# Fitting an antibody to an acyl carrier protein

This site on an actinomycete acyl carrier protein poses a mixed chemical problem. Arginines and glutamates lie among exposed hydrophobic side chains, so a binder covering the greasy patches must also contend with charges that are costly to pull out of water.

The target sequence: MASIPQLGALEIAPLARDAWTEVLGHDRFTDQDFFFSVGGNSLAAIRLMRLLGGQLGVRLPVRMLFEQQSVELLAETAAAHLRELAVEDGAEPSQVQEEQAR

The starting antibody Fv: VH: QVQLVQSGAEVKKPGASVKVSCRASGYSIKEDETSWVRQAPGQGLEWMGWIDAEYKVSDYSQKLQGRVTMTTDTSTNTVYMELRTLQSDDTAVYYCARLLDGVSTPESPDDMDVWGQGTTVTVSS VL: DVVMTQSPLSLPVTLGQPASISCRSSQSMKNIVANKRFNWFQQGPGQSPRRLIYKLSKRDSGVPDRFSGSGSGTDFTLKISRVEAEDVGVYYCMQEWALTLTFGGGTKVEIK

Here is the predicted structure of the unmutated complex.
């Protein structure tokens, strides 16, 4: 299973596109269309972020979709989210990790 | 300065419903998700669900799906949790909380969780 | 659902001595970032819970540096390097990696 820090927007976009197709029940959209403009609703948004988060191995906040409403924007933001989590926890797990034991 | 204040204790009969309020001060409930967590007497913590007041979306634990509804009133900066069809094993202290879920940066001064004081709900025959 | 199992259930400690609390998940987290979606909470007697540790090892604001968190895979640990009287209470791990959030069963820390 690939490391999360190795997934960029290019790798996430197809996963997001497939998740959109599944929750919307159709594929009549581009990567620039807004989720709520092509049949999305709040329940679908919850299902989408659960599905995508599961594929990425992390819980994704649902408000991320409300704020980044296209496949393209969501993929970019999800990639940034994963990088932020990885950078903040870049040291090996240890009892004194915050003391710069690196 | 940041505070969550909950409504008072409730005594209910089996089959009834309870609605607990949670008023925030020092921040707007539109800024963060609010979670609900309960604790039965002598037991551990059980996460019930969350609600996002800005986008009006919520998600509940699978155990409680169908019996719980969370709502908000942004004009009073208040979150509500309603639990229906109460049974004796719903007796618990109910907490609202602003829990950080790992989206915030670790350098933020506001990375601290905030909990209400708890609301005791007793379900007795 | 991911089940979080804590040990010990009760931990009597002497003031000034170290304490160690374990938490084990029923499933291995899928990747190293998912392991970082792990938290520790403290609940003093008669009090609301408060978060101590988030993202596996980060101390929350105002948490003393005697508290540290670590772990990977399925095994996670909270350590208190020198227990003080104010540390009595129940400690809970919580995972937020999976689609549901779950707490461990709790470890009661008492002074002996």
């Amino acid at each position: 299973m690939a490391s999360i820090p190795q997934l960029g927007a290019l790798e996430i976009a197809p996963l997001a596109r497939d998740a959109w197709t599944e929750v919307l029940g159709h594929d009549r959209f581009t990567d620039q269309d807004f989720f709520f403009s092509v049949g999305g609703n709040s329940l679908a948004a919850i299902r989408l972020m659960r599905l995508l988060g599961g594929q990425l191995g992390v819980r994704l906040p649902v408000r991320m979709l409300f704020e980044q409403q296209s496949v393209e924007l969501l993929a970019e933001t999800a990639a940034a989210h994963l990088r932020e989590l990885a950078v903040e926890d870049g040291a090996e797990p240890s009892q004194v990790q915050e003391e710069q034991a690196r | 300065q940041v505070q969550l204040v909950q409504s008072g204790a409730e005594v209910k009969k089996p089959g009834a419903s309870v609605k607990v309020s949670c008023r925030a001060s020092g921040y707007s409930i539109k800024e963060d998700e609010t979670s609900w967590v309960r604790q039965a007497p002598g037991q551990g913590l059980e996460w019930m669900g969350w609600i996002d007041a800005e986008y009006k979306v919520s998600d509940y634990s699978q155990k409680l799906q169908g019996r719980v509804t969370m709502t908000t009133d942004t004009s009073t900066n208040t979150v509500y949790m309603e639990l229906r069809t109460l049974q004796s094993d719903d007796t618990a202290v109910y907490y609202c909380a602003r829990l950080l879920d790992g989206v915030s940066t670790p350098e933020s001064p506001d990375d601290m969780d905030v909990w209400g004081q708890g609301t005791t709900v007793t379900v007795s025959s | 659902d991911v089940v979080m199992t804590q040990s010990p259930l009760s931990l009597p400690v002497t003031l000034g001595q170290p304490a160690s609390i374990s938490c084990r998940s029923s499933q291995s987290m899928k990747n190293i970032v998912a392991n970082k979606r792990f938290n520790w909470f403290q609940q003093g007697p008669g009090q609301s819970p408060r978060r101590l540790i988030y993202k596996l090892s980060k101390r929350d604001s105002g948490v003393p540096d005697r508290f540290s968190g670590s772990g990977s895979g399925t095994d996670f640990t909270l350590k208190i390097s020198r227990v003080e009287a104010e540390d009595v209470g129940v400690y809970y791990c919580m995972q937020e990696w999976a689609l549901t959030l779950t707490f461990g069963g709790g470890t009661k820390v008492e002074i002996k």

Every structure and binding outcome here is computed rather than measured. Numbering is sequential along each chain; binder residues are marked VH or VL, and unmarked residues are the target's.

In the starting model, VH Glu33, VH Asp52 and VH Asp59 form salt bridges with Arg59, Arg63 and Arg50, respectively, while CDR-H2 covers Ile46, Val62 and Phe66. Each mutant is built on the best design so far, the incumbent, and compared with it.

## 1. VH Thr105Asn/VL Leu99Val

Under VH Thr105Asn/VL Leu99Val, predicted affinity moves downward. In the incumbent, VH Thr105 in CDR-H3 only grazes Glu88, while VL Leu99 in CDR-L3 rests on Arg50. Shortening the leucine may cost that packing, but the mutant gives no reliable pose to check.

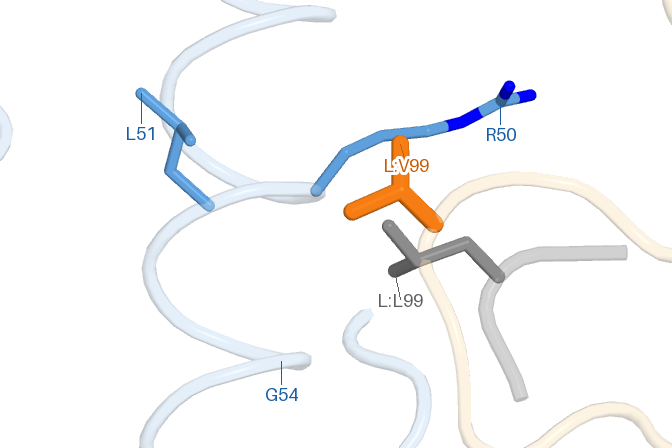
VL Leu99Val, with the old side chain in gray, the new in orange, and target Arg50, Leu51 and Gly54 in blue. In every panel, a dashed line is a polar contact in that particular model; some don't hold up in repeat predictions, and the text doesn't count them.

## 2. VH Thr105Pro/VL Asn31Ser

Carrying VH Thr105Pro/VL Asn31Ser, the antibody is predicted to bind more weakly than the incumbent. Both original residues touch lightly, VH Thr105 at Glu88 and VL Asn31, in CDR-L1, at Ile4, Leu56 and Gly57. The mutant cannot be placed with confidence, and such faint contacts do not explain the loss.

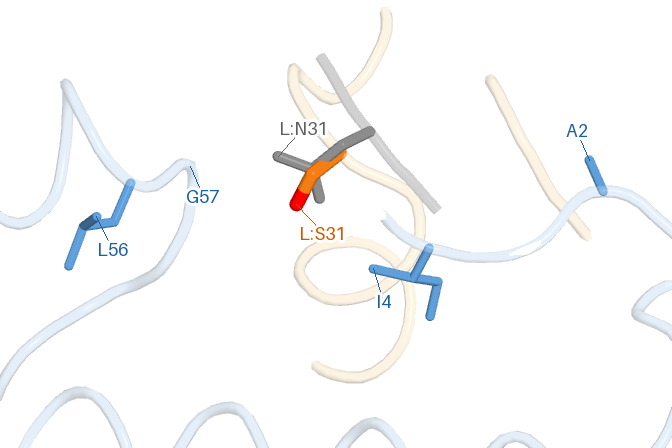
VL Asn31Ser near target Ile4, Leu56 and Gly57.

## 3. VL Val33Tyr

VL Val33Tyr against the incumbent: the predicted advantage goes to the mutant. This CDR-L1 valine lies against Ile4, Pro5 and Leu85; in a shifted pose, the tyrosine meets Val58, Leu82 and Leu85. VL Lys36 also gains Leu85, and VL Arg37 gains Val58. The larger ring plausibly spans this hydrophobic patch better, and the swap is kept.

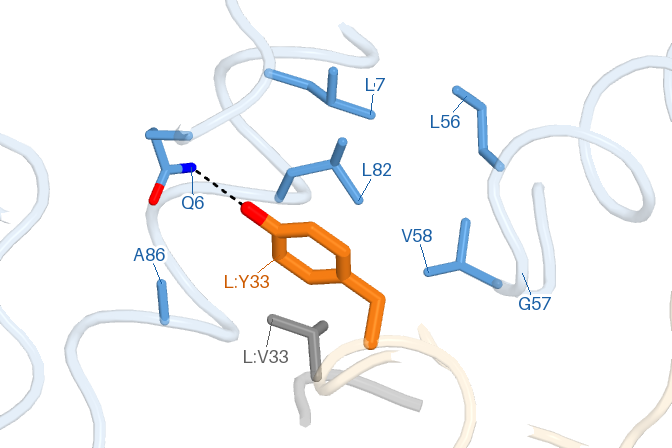
VL Val33Tyr among target Gln6, Leu7, Val58, Leu82 and Ala86.

## 4. VH Glu107Arg/VH Asp110Asn

The predicted call on VH Glu107Arg/VH Asp110Asn is enhanced binding. Neither CDR-H3 position holds a steady contact before or after. Elsewhere, VH Val57 and VH Asp59 settle onto Ile46 and VH Asp101 onto Pro61, while VH Val103 leaves His81. A less negative loop may sit more comfortably near acidic Glu84 and Glu88, though neither swap can be credited alone. Both carry forward.

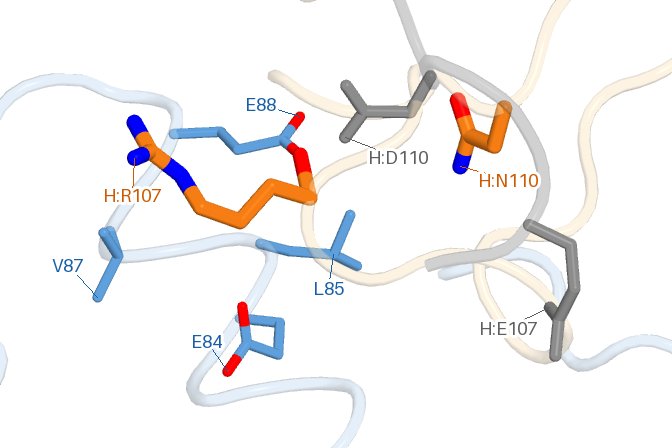
VH Glu107Arg/VH Asp110Asn near target Glu84, Leu85, Val87 and Glu88, with the old binder laid onto the new pose.

## 5. VH Val57Ile/VL Asn31Pro

VH Val57Ile/VL Asn31Pro weakens modelled binding. In CDR-H2, VH Val57 touches Ile46 and Phe66, whereas isoleucine trades Ile46 for Val62. VL Asn31 hydrogen-bonds to the Leu56 backbone; proline, which has no donor, simply leans on Gly57. VH Val103 also loses Met64, and VL Ala98 loses Arg50. Either swap could be responsible, and neither is kept.

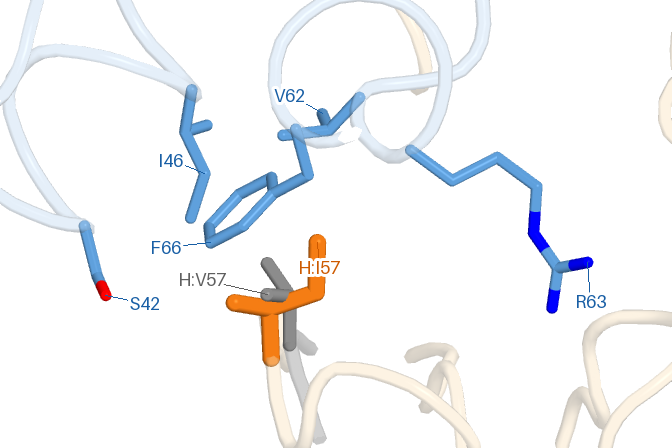
VH Val57Ile beside target Ile46, Val62 and Phe66.

## 6. VL Ile32Arg/VL Tyr33Trp

With VL Ile32Arg/VL Tyr33Trp, engagement with the target is expected to fade sharply. The incumbent sets VL Ile32 against Ile4 and VL Tyr33 against Val58 and Leu82, but the mutant finds no dependable pose. A charge on a nonpolar contact, an oversized ring, or both could be the trouble.

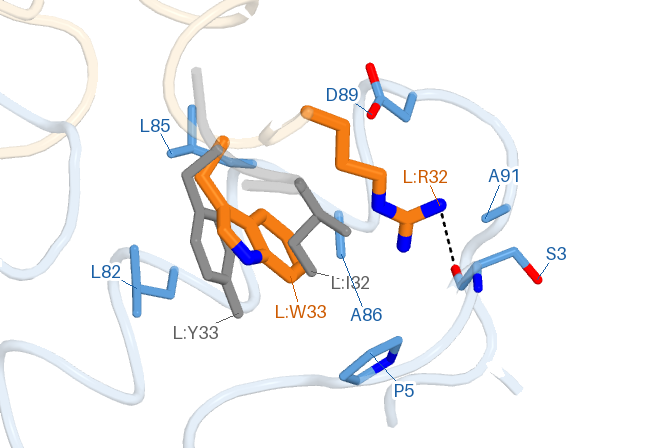
VL Ile32Arg/VL Tyr33Trp near target Pro5, Leu82, Leu85 and Ala86.

## 7. VL Asn35Ser

Under VL Asn35Ser, computed affinity hardly moves. Neither side chain makes a lasting contact from this CDR-L1 position, which may be why one small polar residue can replace another. Neighboring VL Lys36 gains a hydrogen bond to the Leu85 backbone without clear benefit, so the incumbent stays.

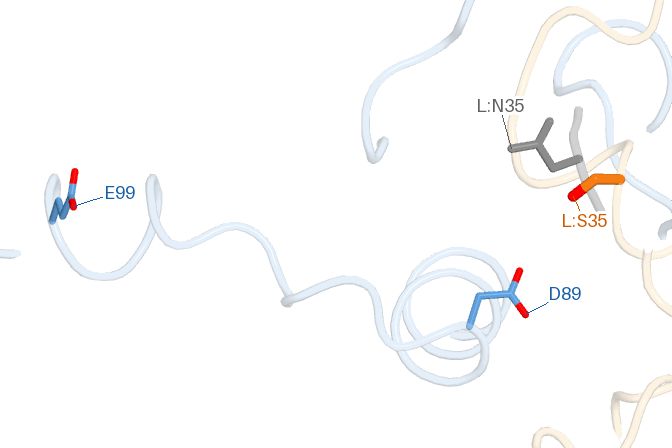
VL Asn35Ser with target Asp89 and Glu99.

## 8. VH Val57Phe

Carrying VH Val57Phe, the antibody is predicted to be a far weaker binder than the incumbent. Like isoleucine, phenylalanine keeps Phe66 but exchanges Ile46 for Val62, and VL Leu99 also comes off Met49. This lone swap suggests that the space by Ile46 and Phe66 suits a small hydrophobic side chain better than a ring.

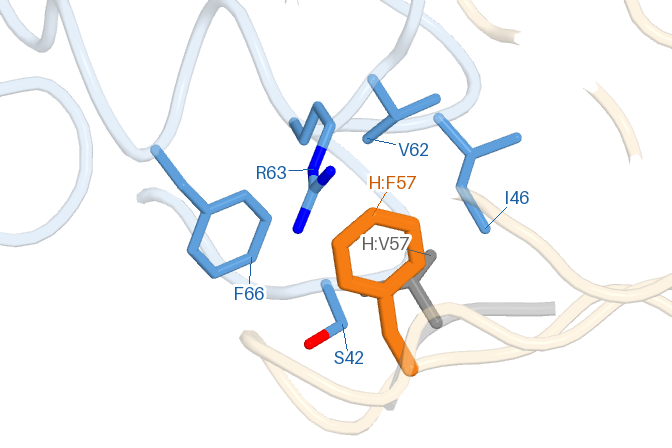
VH Val57Phe beside target Ile46, Val62 and Phe66.

## 9. VH Ser58Val

VH Ser58Val against the incumbent: a large predicted advantage to the incumbent. Serine and valine alike only brush Ile46, and neighboring VH Val57 picks up Val62. The contacts do not account for so large a loss; perhaps a beta-branched side chain disturbs the set of CDR-H2.

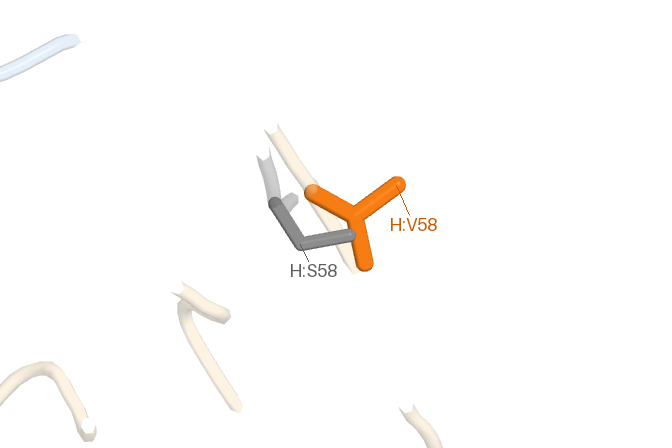
VH Ser58Val, with no target residue close enough to draw.

## 10. VH Asp59Asn

For VH Asp59Asn, the predicted call is reduced binding. The CDR-H2 aspartate sits against Ile46 and pairs with Arg50, while asparagine holds on to neither. Since the two side chains are nearly the same size, the missing negative charge is the likely cause.

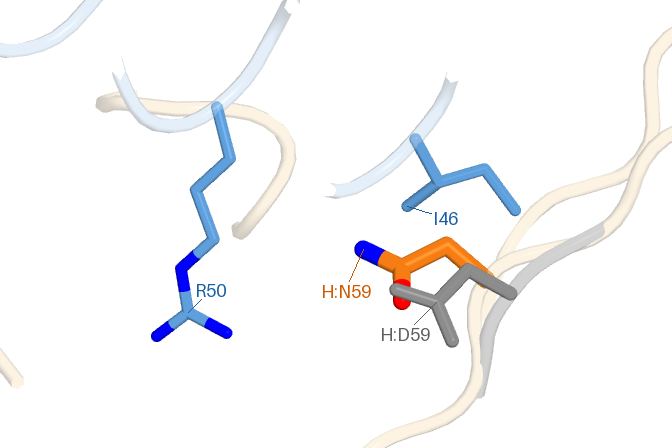
VH Asp59Asn with target Ile46 and Arg50.

## 11. VH Glu33Gly/VH Val57Tyr

VH Glu33Gly/VH Val57Tyr greatly weakens predicted binding, and no trustworthy pose emerges. Glycine removes the CDR-H1 carboxylate that pairs with Arg59, while tyrosine puts a ring where valine meets Ile46 and Phe66. Phenylalanine alone fares badly there, so this result cannot tell us what the salt bridge is worth.

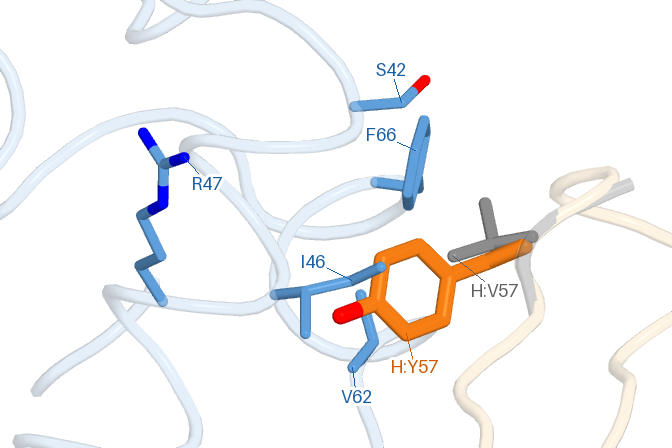
VH Val57Tyr near target Ile46, Val62 and Phe66, with the mutant laid onto the earlier design's pose.

## 12. VH Asp52Trp/VL Ile32Thr

The VH Asp52Trp/VL Ile32Thr mutant's modelled engagement falls steeply. VH Asp52 in CDR-H2 lies against Arg63 in a salt bridge, but tryptophan meets Val62 in a different pose. VL Ile32 covers Ile4, whereas threonine merely skims Gln55. An ion pair and a hydrophobic contact vanish together, and either may matter.

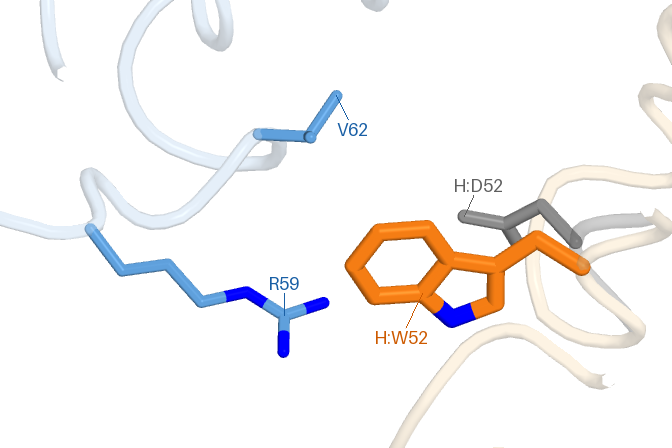
VH Asp52Trp near target Arg59 and Val62, with the old binder laid onto the new pose.

## 13. VH Asp52Gly

Under VH Asp52Gly, predicted affinity drops a long way. Glycine has no side chain to offer Arg63, and the complex no longer settles into a convincing arrangement. It may also loosen the loop, but the lost salt bridge is the simplest explanation covering both glycine and tryptophan.

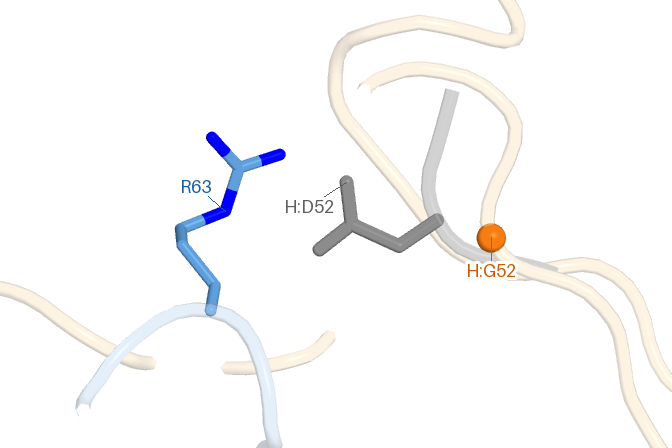
VH Asp52Gly with target Arg63.

## 14. VH Ser58Thr/VL Leu99Ile

Carrying VH Ser58Thr/VL Leu99Ile, the antibody is expected to bind less well than the incumbent. VL Leu99 reaches Met49, Arg50, Arg59 and Val62, but isoleucine retains only Arg50. Threonine, like serine, just grazes Ile46. VH Asp52 loses its packing against Arg63 and VL Ala98 leaves Arg50, while VH Val57 gains Val62 and VH Leu99 gains Arg59. Both swaps introduce branching next to the backbone, which may fit poorly at either position.

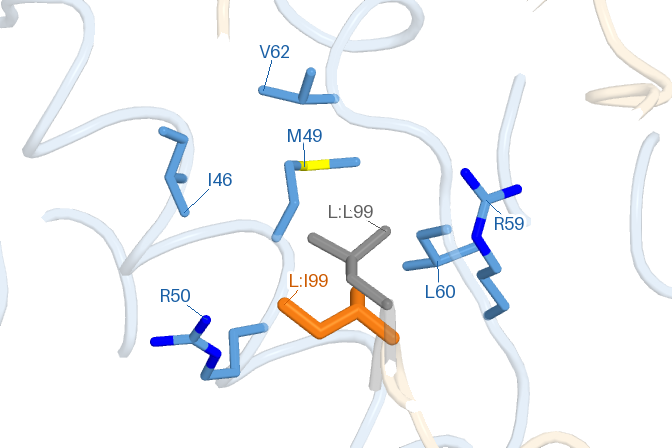
VL Leu99Ile among target Met49, Arg50, Arg59 and Val62.

## 15. VL Arg37Leu/VL Glu96Pro

VL Arg37Leu/VL Glu96Pro against the incumbent: the computed advantage goes to the mutant. VL Arg37 in CDR-L1 has no steady partner by now, whereas leucine finds Leu85. In CDR-L3, proline gives up the glutamate's contact with Arg59.

CDR-H3 engages further: VH Arg107 forms a salt bridge with Glu84, VH Pro109 meets His81 and VH Asn110 meets Arg59. Meanwhile VL Tyr33 loses Val58, VL Ala98 loses Arg50 and VL Leu99 loses Met49. A better fit along the helix bearing Leu85 may outweigh those losses. The swaps cannot be separated, and both are kept.

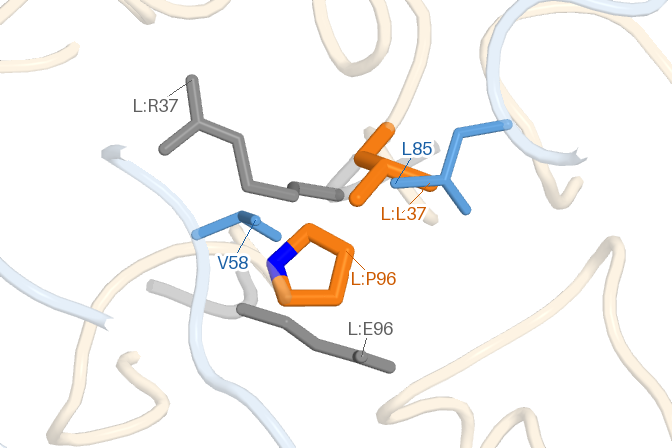
VL Arg37Leu/VL Glu96Pro near target Val58 and Leu85, with the old binder laid onto the new pose.

## What this target wants

The best design combines VH Glu107Arg/VH Asp110Asn with VL Val33Tyr/VL Arg37Leu/VL Glu96Pro. Its interface is confidently modelled, and its predicted binding is far better than at the start.

Its sequence: VH: QVQLVQSGAEVKKPGASVKVSCRASGYSIKEDETSWVRQAPGQGLEWMGWIDAEYKVSDYSQKLQGRVTMTTDTSTNTVYMELRTLQSDDTAVYYCARLLDGVSTPRSPNDMDVWGQGTTVTVSS VL: DVVMTQSPLSLPVTLGQPASISCRSSQSMKNIYANKLFNWFQQGPGQSPRRLIYKLSKRDSGVPDRFSGSGSGTDFTLKISRVEAEDVGVYYCMQPWALTLTFGGGTKVEIK

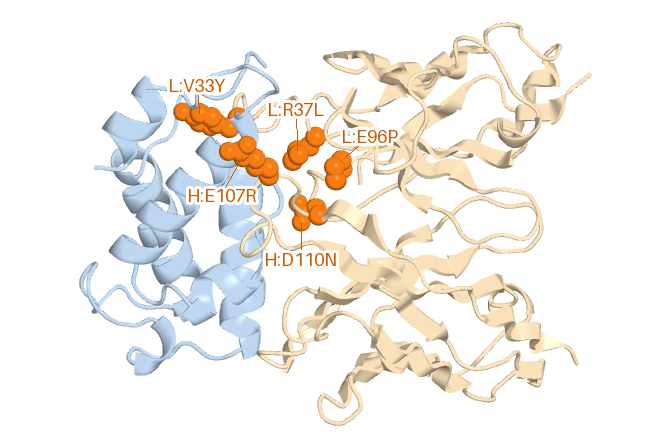
The final complex, with the target in pale blue, the binder in pale orange and side chains changed from the start as orange spheres.

The predictions favor carboxylates facing the target's arginines. Single swaps support VH Asp52 at Arg63 and VH Asp59 at Arg50; VH Glu33 at Arg59 fits the pattern but is never tested alone. They also favor a compact valine at VH 57 and serine at VH 58 and, less certainly, leucine at VL 99 and isoleucine at VL 32. VH Trp50 and VH Tyr55 cover Val62 and Phe66 but go untested.

Around Leu82 and Leu85, the models prefer tyrosine to valine at VL 33. Paired swaps further point to leucine at VL 37, alongside proline at VL 96, and to a less acidic CDR-H3, where VH Arg107 ends up paired with Glu84 and VH Asn110 hydrogen-bonded to Arg59. The predictions argue against removing the salt-bridging acids, adding bulk at VH 57, or putting a beta-branched residue at VH 58.